Reshaping an antibody interface against dodecin

The target is dodecin from Halobacteria: MGETIKVIELVGTSTDSWEDAAQNALNDADELLENLSGIEIESQTADIEDGQIERYKTTVHVAFALQDR

The starting antibody Fv, numbered sequentially along each chain, is: VH: QVQLPESGPRLVKPSETLSLTCSVSGEPMSKGIILWTWIRQHPGKGLEWIGNIFVNGITRYSPSLKTRLTISIDTSKNQFYLRLNSATAADTAVYYCARDGGEDDDGSIIYEGMNVWGQGTTVTVSS VL: DIVMTQSPLSLPVTPGEPASISCRSSQSLQNFAGSNELDWYLQKPGQSPQLLIYLASIRFSGVPDRFSGSGSGTYFTLKISRVEAEDVGVYYCMQDLKTPHTFGQGTKVEIK

Folding the sequences together gives this model.
């Protein structure tokens, strides 16, 4: 078995927080990939309307081991 | 078999908008986590990454093009698009769309680089 | 931006001979999990690019085993153990670590 770890970039969104946005991105990855081992936060941004944050956006890099090869 | 033909006008006048369509066939775009990507190649030169879009509409753009660039997706038409405003002669290139990610023959999701490319379409920006 | 530099830019070969192409990056391509985000593409004459190698050393499905990739950090090599006529074209390395993703200038491999 190889020890090769691929990292993919995903963006999650949330009306609640940057942390929830990151979790949403991770949930998407978890549905499609196996052997997830970590995330790295690349950026946190937000859409603003009327002086309020409307939507949190968290860009993550998700690490997973290659398999099914 | 997944195919990604590009289409759009071959001649664009300076200051006008360059608009291209990538039509995805052989799989629905709404399936999985896939980065739908635009790449270009200037005459006699190498490859340049332009940007990409996730199926959820989130984009990443090359910083050098970001102020003029829009990439969008319409999953109901199974298409994604490139729009580059204020075209100049420097935008003359062959434009490719590509898929990063996807499914193999047994339905497993793959993330192995840009594994499917369109045939390319030449766009000339000239008076 | 991460600058990718290929060498040589032109590589005439005789069929059956080995070929080697190098790619250097201005920054380490090792991701936070320790893998190197470097891909190799081939653009045959008149064709779109095609994926050969990803993560520095893993052959994409269907790529002949005469192609091999190696390297880490900032220096990477693509080798063709015995060049065949169908291998002619322009080879590109690309870093997949950070946006904007960037390509090397290309190495033109041709039969002399």
């Amino acid at each position: 078995m190889g020890e090769t770890i691929k990292v993919i970039e995903l963006v999650g969104t949330s009306t609640d927080s940057w942390e929830d946005a990151a979790q949403n991105a991770l949930n998407d990855a978890d549905e499609l990939l196996e052997n997830l081992s970590g995330i790295e936060i690349e950026s946190q941004t937000a859409d603003i309307e009327d002086g309020q944050i409307e939507r949190y956006k968290t860009t993550v890099h998700v690490a997973f081991a290659l398999q099914d090869r | 078999q997944v195919q990604l033909p590009e289409s759009g006008p071959r001649l664009v006048k300076p200051s006008e908008t360059l608009s291209l369509t990538c039509s995805v066939s052989g799989e629905p775009m709404s399936k999985g986590i896939i980065l739908w990507t635009w790449i270009r190649q200037h005459p006699g030169k190498g490859l340049e990454w332009i940007g990409n879009i996730f199926v959820n509409g989130i984009t990443r753009y090359s910083p050098s093009l970001k102020t003029r660039l829009t990439i969008s997706i319409d999953t109901s038409k199974n298409q994604f698009y490139l729009r580059l405003n204020s075209a100049t002669a420097a935008d003359t290139a062959v434009y490719y769309c590509a898929r990063d990610g996807g499914e193999d023959d047994d339905g497993s999701i793959i993330y192995e680089g840009m594994n499917v490319w369109g045939q390319g379409t030449t766009v000339t920006v000239s008076s | 931006d991460i600058v990718m530099t290929q060498s040589p830019l032109s590589l005439p070969v005789t069929p059956g001979e080995p070929a080697s192409i190098s790619c250097r990056s201005s920054q380490s391509l090792q991701n936070f999990a320790g893998s190197n985000e470097l891909d190799w593409y081939l653009q045959k004459p008149g064709q779109s690019p095609q994926l050969l190698i990803y993560l520095a050393s893993i052959r994409f499905s269907g790529v002949p085993d005469r192609f091999s990739g190696s390297g880490s950090g900032t220096y990477f090599t693509l080798k063709i153990s015995r060049v065949e006529a169908e291998d002619v074209g322009v080879y590109y390395c690309m870093q997949d670590l950070k946006t904007p993703h960037t390509f090397g200038q290309g190495t033109k491999v041709e039969i002399k």

Every structure and binding outcome here is a computed prediction, with no measurements behind it.

Problem: Could light-chain S35W boost the antibody's affinity for dodecin?

Solution: No, it is predicted to reduce binding. Light-chain Ser35, in CDR-L1, hydrogen-bonds to the backbone of target Ile5. Tryptophan replaces the small hydroxyl with a bulky ring system that may not fit so close to a backbone, though the variant cannot be placed reliably enough to tell. The starting design remains the parent, the best design so far and the base for the next round.

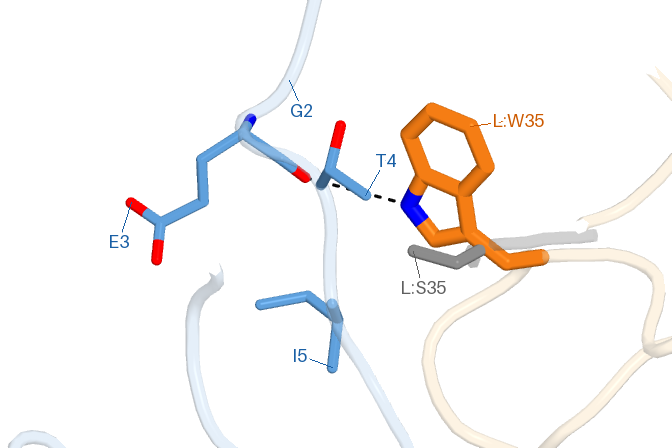
Light-chain S35W near target Thr4 and Ile5, with the old side chain in gray, the new one in orange and target residues in blue. Each close-up shows one of several predicted models, with close polar atoms joined by dashes; the text counts only contacts that most of the models share.

Problem: Does heavy-chain Y111H help or hurt?

Solution: It hurts predicted binding and is dropped. In the parent, this CDR-H3 tyrosine rests against target Ile8 and Phe64. The smaller, more polar histidine may cover that hydrophobic pair less well, but its own contacts are uncertain.

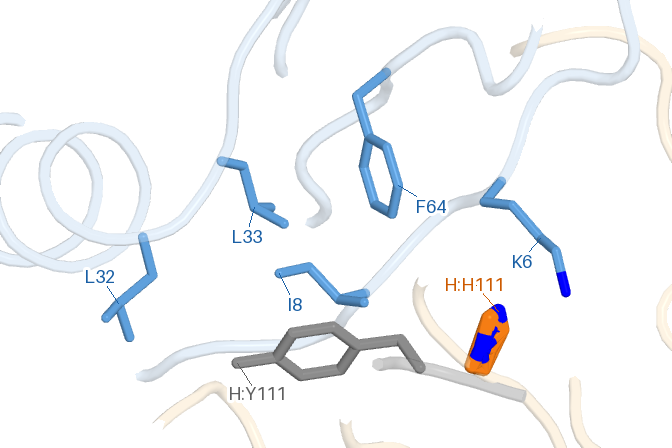
Heavy-chain Y111H beside target Lys6, Ile8 and Phe64.

Problem: The claim is that light-chain A33F makes a better binder than the parent. Agree or disagree?

Solution: Disagree; it is predicted to bind worse. Light-chain Ala33, in CDR-L1, sits against target Ile5. A phenyl ring may be too much for a spot that suits a methyl group, although no dependable model of the complex shows this. Alanine stays.

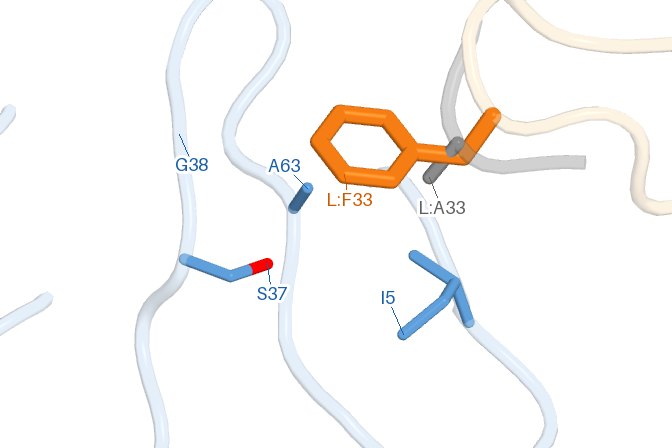
Light-chain A33F near target Ile5, Gly38 and Ala63.

Problem: Does the antibody bind better with heavy-chain I33Y and light-chain S35I/L97F?

Solution: No, modelled binding is worse, and the parent stands. Heavy-chain Ile33 in CDR-H1 normally leans on target Leu32, while light-chain Leu97 in CDR-L3 grazes target His61. All three replacements are larger, and S35I also removes the hydroxyl beside the target Ile5 backbone. With the variant's placement unclear, no single substitution can be blamed.

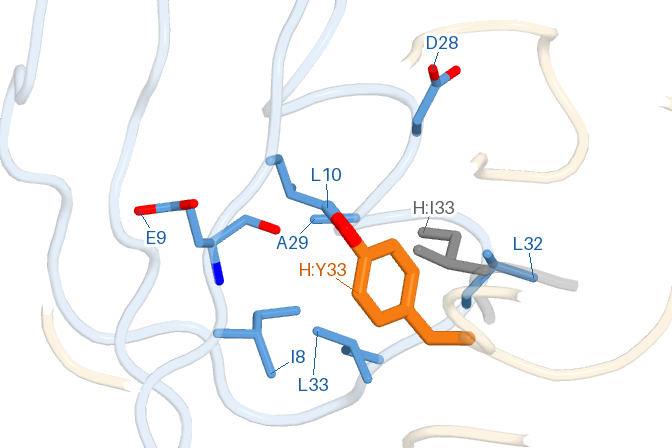
Heavy-chain I33Y among target Ile8, Leu10, Leu32 and Leu33.

Problem: If we swap in heavy-chain Y111F/E112D and light-chain F32I, does the antibody hold on any differently?

Solution: Yes, it is predicted to lose hold, so the set is discarded. Light-chain Phe32 in CDR-L1 spreads across target Val7, Gly38, Ile39, Glu40, His61 and Ala63, a surface that isoleucine may struggle to cover. On the heavy chain, Tyr111 loses its hydroxyl, and Glu112, which has no consistent target partner, is shortened. The new contacts are too uncertain to separate these effects.

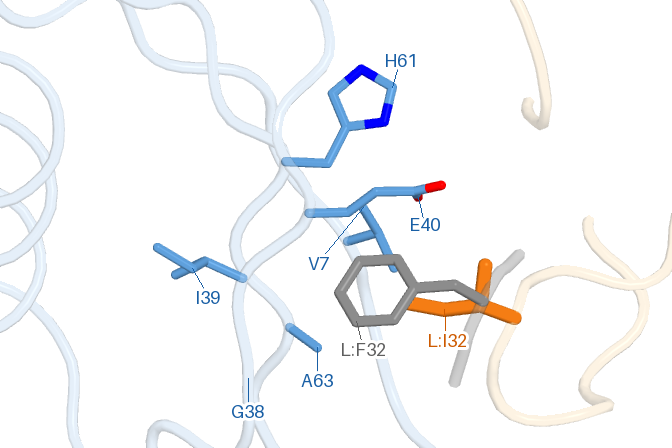
Light-chain F32I facing target Val7, Glu40 and His61.

Problem: Does heavy-chain Y111F with light-chain F32L/S35Y improve binding, or is it a liability?

Solution: It is a predicted liability and is left behind. Heavy-chain position 111 stays aromatic, but the light chain gives up both the flat ring of Phe32 and the small hydrogen-bonding Ser35. Either loss could matter, and no trustworthy binding arrangement emerges to settle the question.

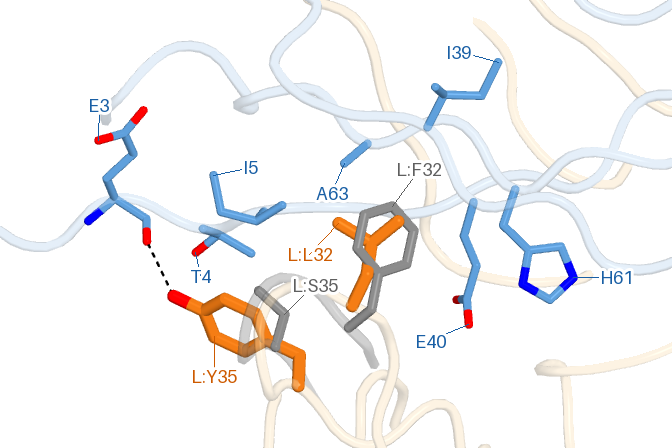
Light-chain F32L/S35Y near target Ile5, Glu40 and His61.

Problem: Could heavy-chain N56T/R60F with light-chain Y54F boost affinity?

Solution: No, binding is expected to fall, and the parent is unchanged. Heavy-chain Arg60 in CDR-H2 forms a salt bridge with target Glu9, which phenylalanine cannot do. Heavy-chain Asn56 has no lasting contact, and light-chain framework residue Tyr54 only brushes target Arg69. The lost charge is a plausible cause, but it is not tested alone and the variant's position is poorly defined.

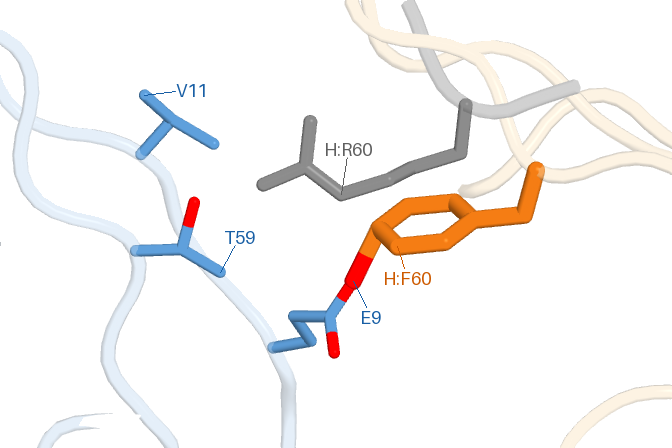
Heavy-chain R60F near target Glu9, Val11 and Thr59.

Problem: Does heavy-chain F54Y with light-chain N31R/S35V help or hurt?

Solution: It hurts computed binding and is not kept. Heavy-chain Phe54 in CDR-H2 lies against target Leu10. Light-chain Asn31 touches target Val7 and, like Ser35, hydrogen-bonds to the target Ile5 backbone. A long arginine and a nonpolar valine may disrupt those CDR-L1 bonds, though the variant yields no reliable geometry to check.

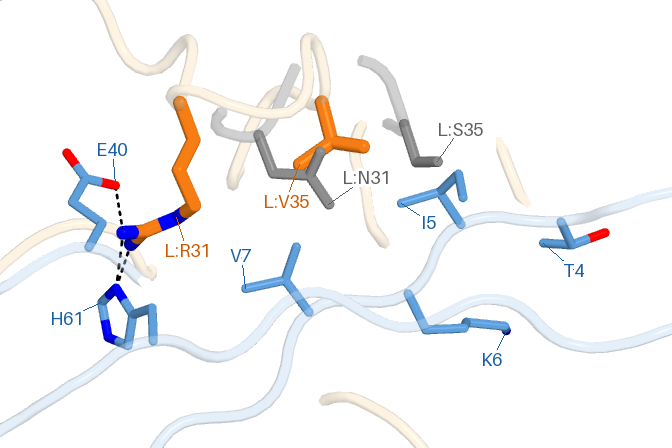
Light-chain N31R/S35V along target Ile5, Lys6 and Val7.

Problem: The claim is that heavy-chain G32K outdoes the parent. Agree or disagree?

Solution: Agree, it is predicted to bind better. The CDR-H1 glycine hardly reaches target Leu32, whereas lysine lies along target Asp28 and forms a salt bridge with it. Neighboring heavy-chain Lys31 also gains contact with target Leu32, while heavy-chain Asp104 loses its bridge to target Arg69. A positive side chain appears to suit this acidic helix, and the variant becomes the parent.

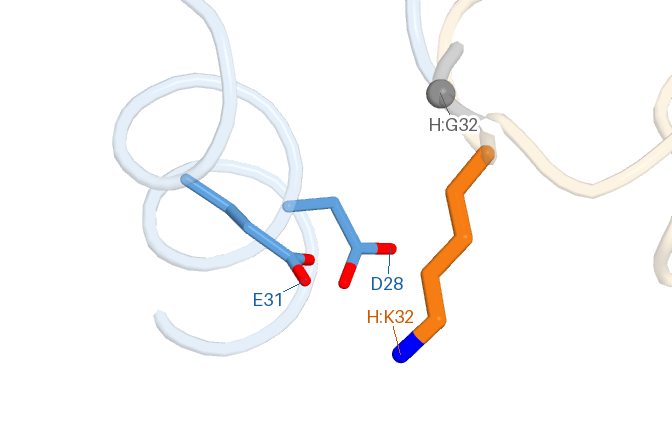
Heavy-chain G32K near target Asp28 and Glu31, with the old binder overlaid on the new pose.

Problem: Does the antibody bind better with heavy-chain K31Y/R60K and light-chain F32V?

Solution: No, predicted binding is worse, so the G32K parent stays. Both heavy-chain replacements keep their roles, Tyr31 against target Leu32 and Lys60 paired with target Glu9. Light-chain Val32, however, only skims target Val7 and Glu40, leaving most of phenylalanine's patch uncovered. That lost packing is the likeliest explanation, although the substitutions come together.

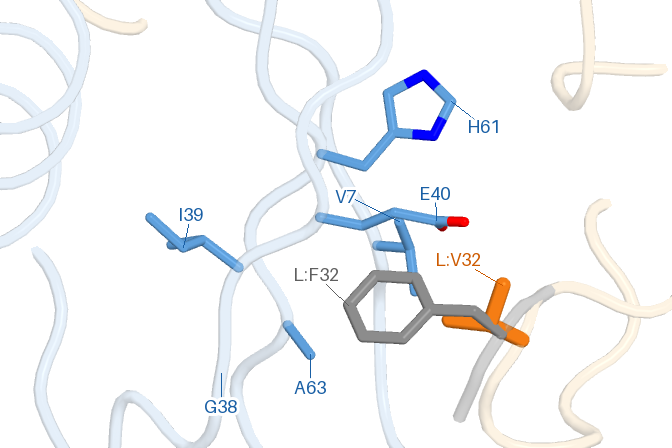
Light-chain F32V opposite target Val7, Glu40 and Ala63.

Problem: If we swap in heavy-chain R60N, does the antibody's hold change?

Solution: Yes, its modelled hold weakens, and arginine is retained. The short, neutral asparagine scarcely reaches target Glu9, so the salt bridge disappears. The antibody also shifts: heavy-chain Phe54 and Asn56 meet target Leu32, and heavy-chain Ile58 meets target Asp28, but heavy-chain Lys31 and Lys32 lose their contacts with that helix. The new packing apparently fails to repay those losses.

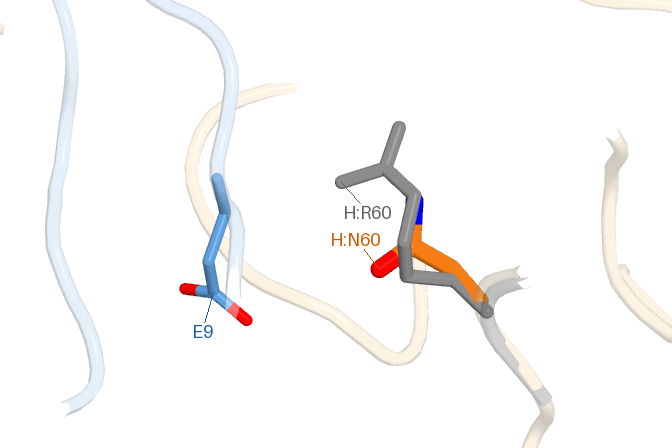
Heavy-chain R60N beside target Glu9, with the old binder overlaid on the new pose.

Problem: Does heavy-chain F54D improve binding, or is it a liability?

Solution: It is a liability in the prediction and is rejected. Phenylalanine's contact with target Leu10 goes, and aspartate finds no stable partner, probably because a small charged group suits a hydrophobic surface poorly. Elsewhere, heavy-chain Ile33 leaves target Leu33, and light-chain Glu37 loses its hydrogen bond to the target Val7 backbone.

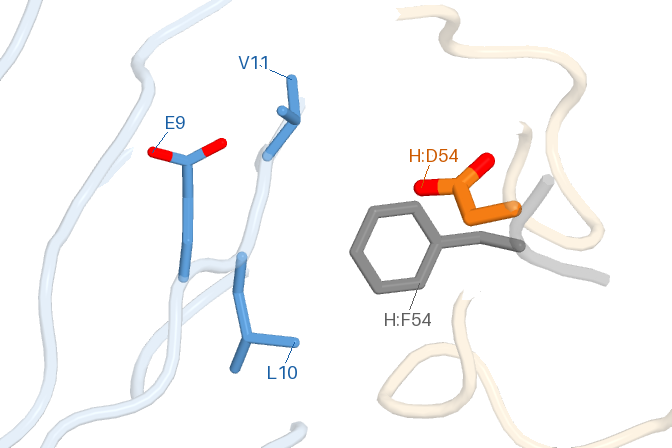
Heavy-chain F54D near target Glu9, Leu10 and Val11.

Problem: Could heavy-chain S108N/I109P/Y111E boost affinity for the target?

Solution: Yes, it is predicted to boost binding, and this becomes the parent. In CDR-H3, Asn108 rests on target Gln67, where serine had no regular contact. Pro109 trades isoleucine's contact with target Leu32 for Leu33 and Phe64, and its backbone hydrogen-bonds to that of target Gln67. Glu111 gives up tyrosine's packing against target Lys6, Ile8 and Phe64 for a salt bridge with target Arg69.

The antibody moves, too. Heavy-chain Lys32 leaves target Asp28 for Leu32, which heavy-chain Lys31 releases, and heavy-chain Phe54 picks up target Ile8 and Leu32. Proline may stiffen the loop in a useful shape, but the credit belongs to the set.

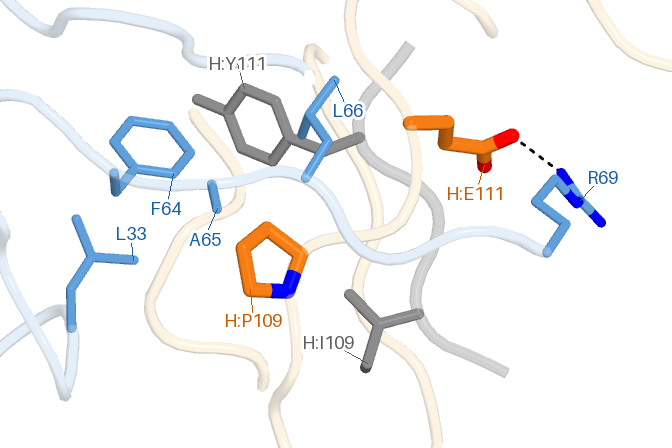
Heavy-chain I109P/Y111E near target Leu33, Phe64 and Arg69, with the old binder overlaid on the new pose.

Problem: Does heavy-chain R60L/I110L with light-chain F32W help or hurt?

Solution: It hurts predicted binding badly, and the parent stays. Heavy-chain Arg60 now only grazes target Ile8 and Glu9, and its leucine replacement settles against Glu9. Heavy-chain position 110 remains peripheral, while heavy-chain Ile58 gains target Leu10. Light-chain Trp32 keeps part of phenylalanine's patch but loses target Val7 and His61. The larger ring may fit poorly, though the contacts do not fully explain so large a drop.

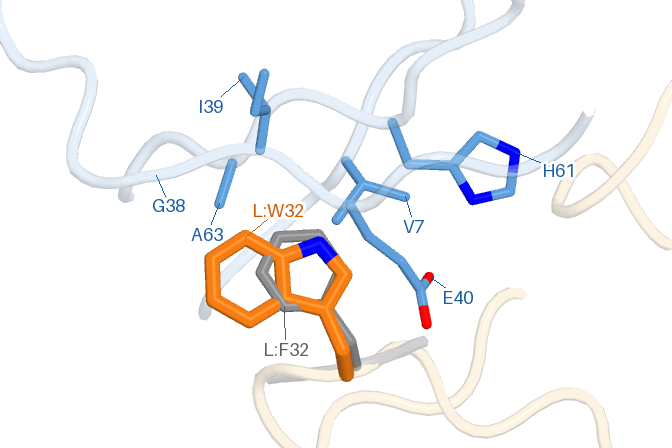
Light-chain F32W against target Val7, Ile39, Glu40 and His61.

Problem: The claim is that heavy-chain I33S/E112D with light-chain N31T beats the parent. Agree or disagree?

Solution: Agree, it is predicted to bind far better, and all three substitutions carry forward. Heavy-chain Glu112 lies against target Lys6 and Leu66, whereas the shorter Asp112 keeps Lys6 and adds a salt bridge to it. Heavy-chain Ser33 largely gives up isoleucine's contact with target Leu33. Light-chain Thr31 keeps target Val7 but loses the hydrogen bond to Ile5, which light-chain Ala33 also leaves.

Elsewhere on the heavy chain, Lys32 gains a hydrogen bond to the target Glu31 backbone, Asn56 meets target Leu32 and Ile110 meets target Gln67. The new salt bridge is an appealing explanation, but E112D is never tested alone and also appears in an earlier losing round.

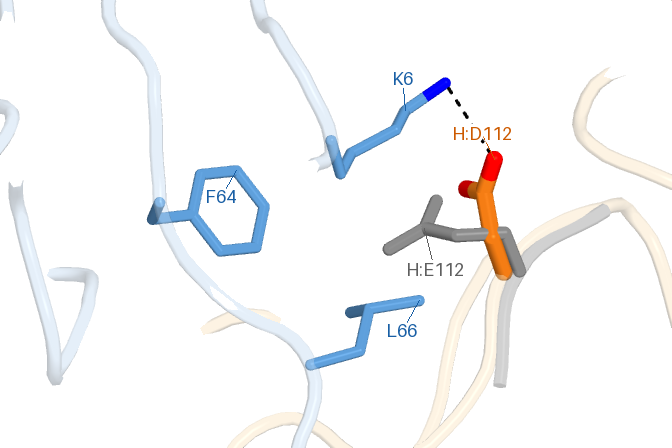
Heavy-chain E112D near target Lys6, Phe64 and Leu66.

Problem: Does the antibody bind better with heavy-chain K32R/P109T and light-chain F32L?

Solution: No, computed binding is far worse, and the set is dropped. Heavy-chain Arg32 preserves lysine's interactions with target Glu31, Leu32 and Glu34, adding some packing. Heavy-chain Thr109, however, touches target Leu66 while losing both Phe64 and the backbone bond to Gln67. Light-chain Leu32 retains only target Glu40 from phenylalanine's broad patch. These losses probably outweigh the return of light-chain Ala33 to target Ile5.

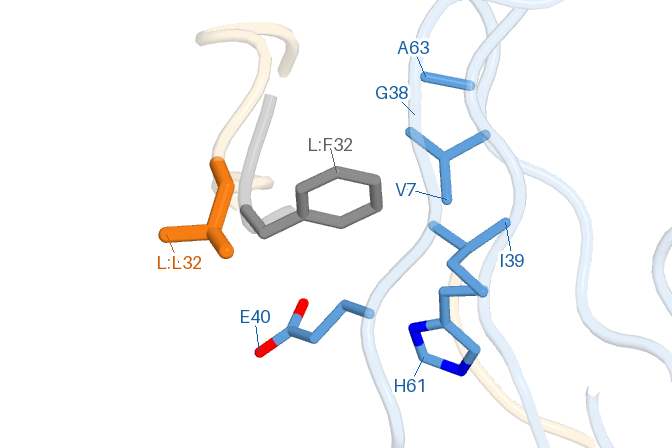
Light-chain F32L facing target Val7, Glu40 and His61.

The best design overall carries heavy-chain G32K/I33S/S108N/I109P/Y111E/E112D and light-chain N31T. It has a confidently modelled interface and is predicted to bind far better than the starting antibody.

Its sequence is: VH: QVQLPESGPRLVKPSETLSLTCSVSGEPMSKKSILWTWIRQHPGKGLEWIGNIFVNGITRYSPSLKTRLTISIDTSKNQFYLRLNSATAADTAVYYCARDGGEDDDGNPIEDGMNVWGQGTTVTVSS VL: DIVMTQSPLSLPVTPGEPASISCRSSQSLQTFAGSNELDWYLQKPGQSPQLLIYLASIRFSGVPDRFSGSGSGTYFTLKISRVEAEDVGVYYCMQDLKTPHTFGQGTKVEIK

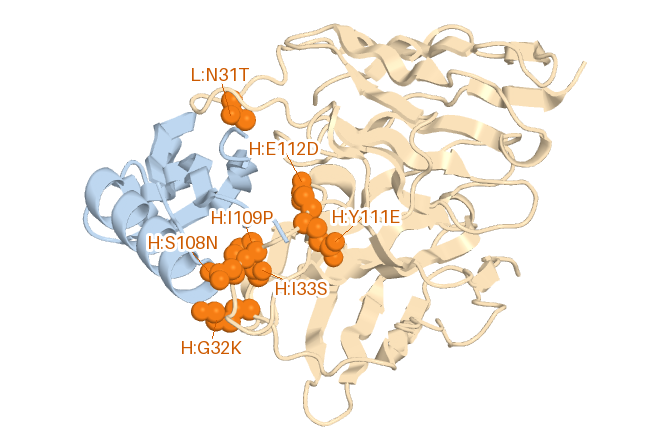
The final complex, with dodecin in pale blue, the antibody in pale orange and side chains that differ from the start as orange spheres.

On the light chain, the predictions favor phenylalanine at position 32, covering the target surface around Val7, Glu40 and His61, and a small hydrogen-bonding serine at position 35, beside the target Ile5 backbone. They also favor acidic side chains around target Lys6, supplied by light-chain Glu37 and Asp96 and heavy-chain Asp112. In CDR-L3, Leu97 and Lys98 rest against target His61, and Thr99 hydrogen-bonds to target Glu9.

On the heavy chain, they favor a positive residue at position 32, where lysine ends up bridging target Glu34, and a hydrophobic ring at position 54, against target Ile8 and Leu32. The preferred CDR-H3 lays Asn108, Pro109 and Ile110 along target Gln67, with the proline against target Phe64.

The changes to avoid, by these predictions, are extra bulk at light-chain positions 33 and 35, a negative charge at heavy-chain position 54, and removing the charge at heavy-chain position 60 while it pairs with target Glu9. Light-chain Phe32 is also best left alone: it is only ever changed alongside other residues, but every variant that replaces it is predicted to bind worse.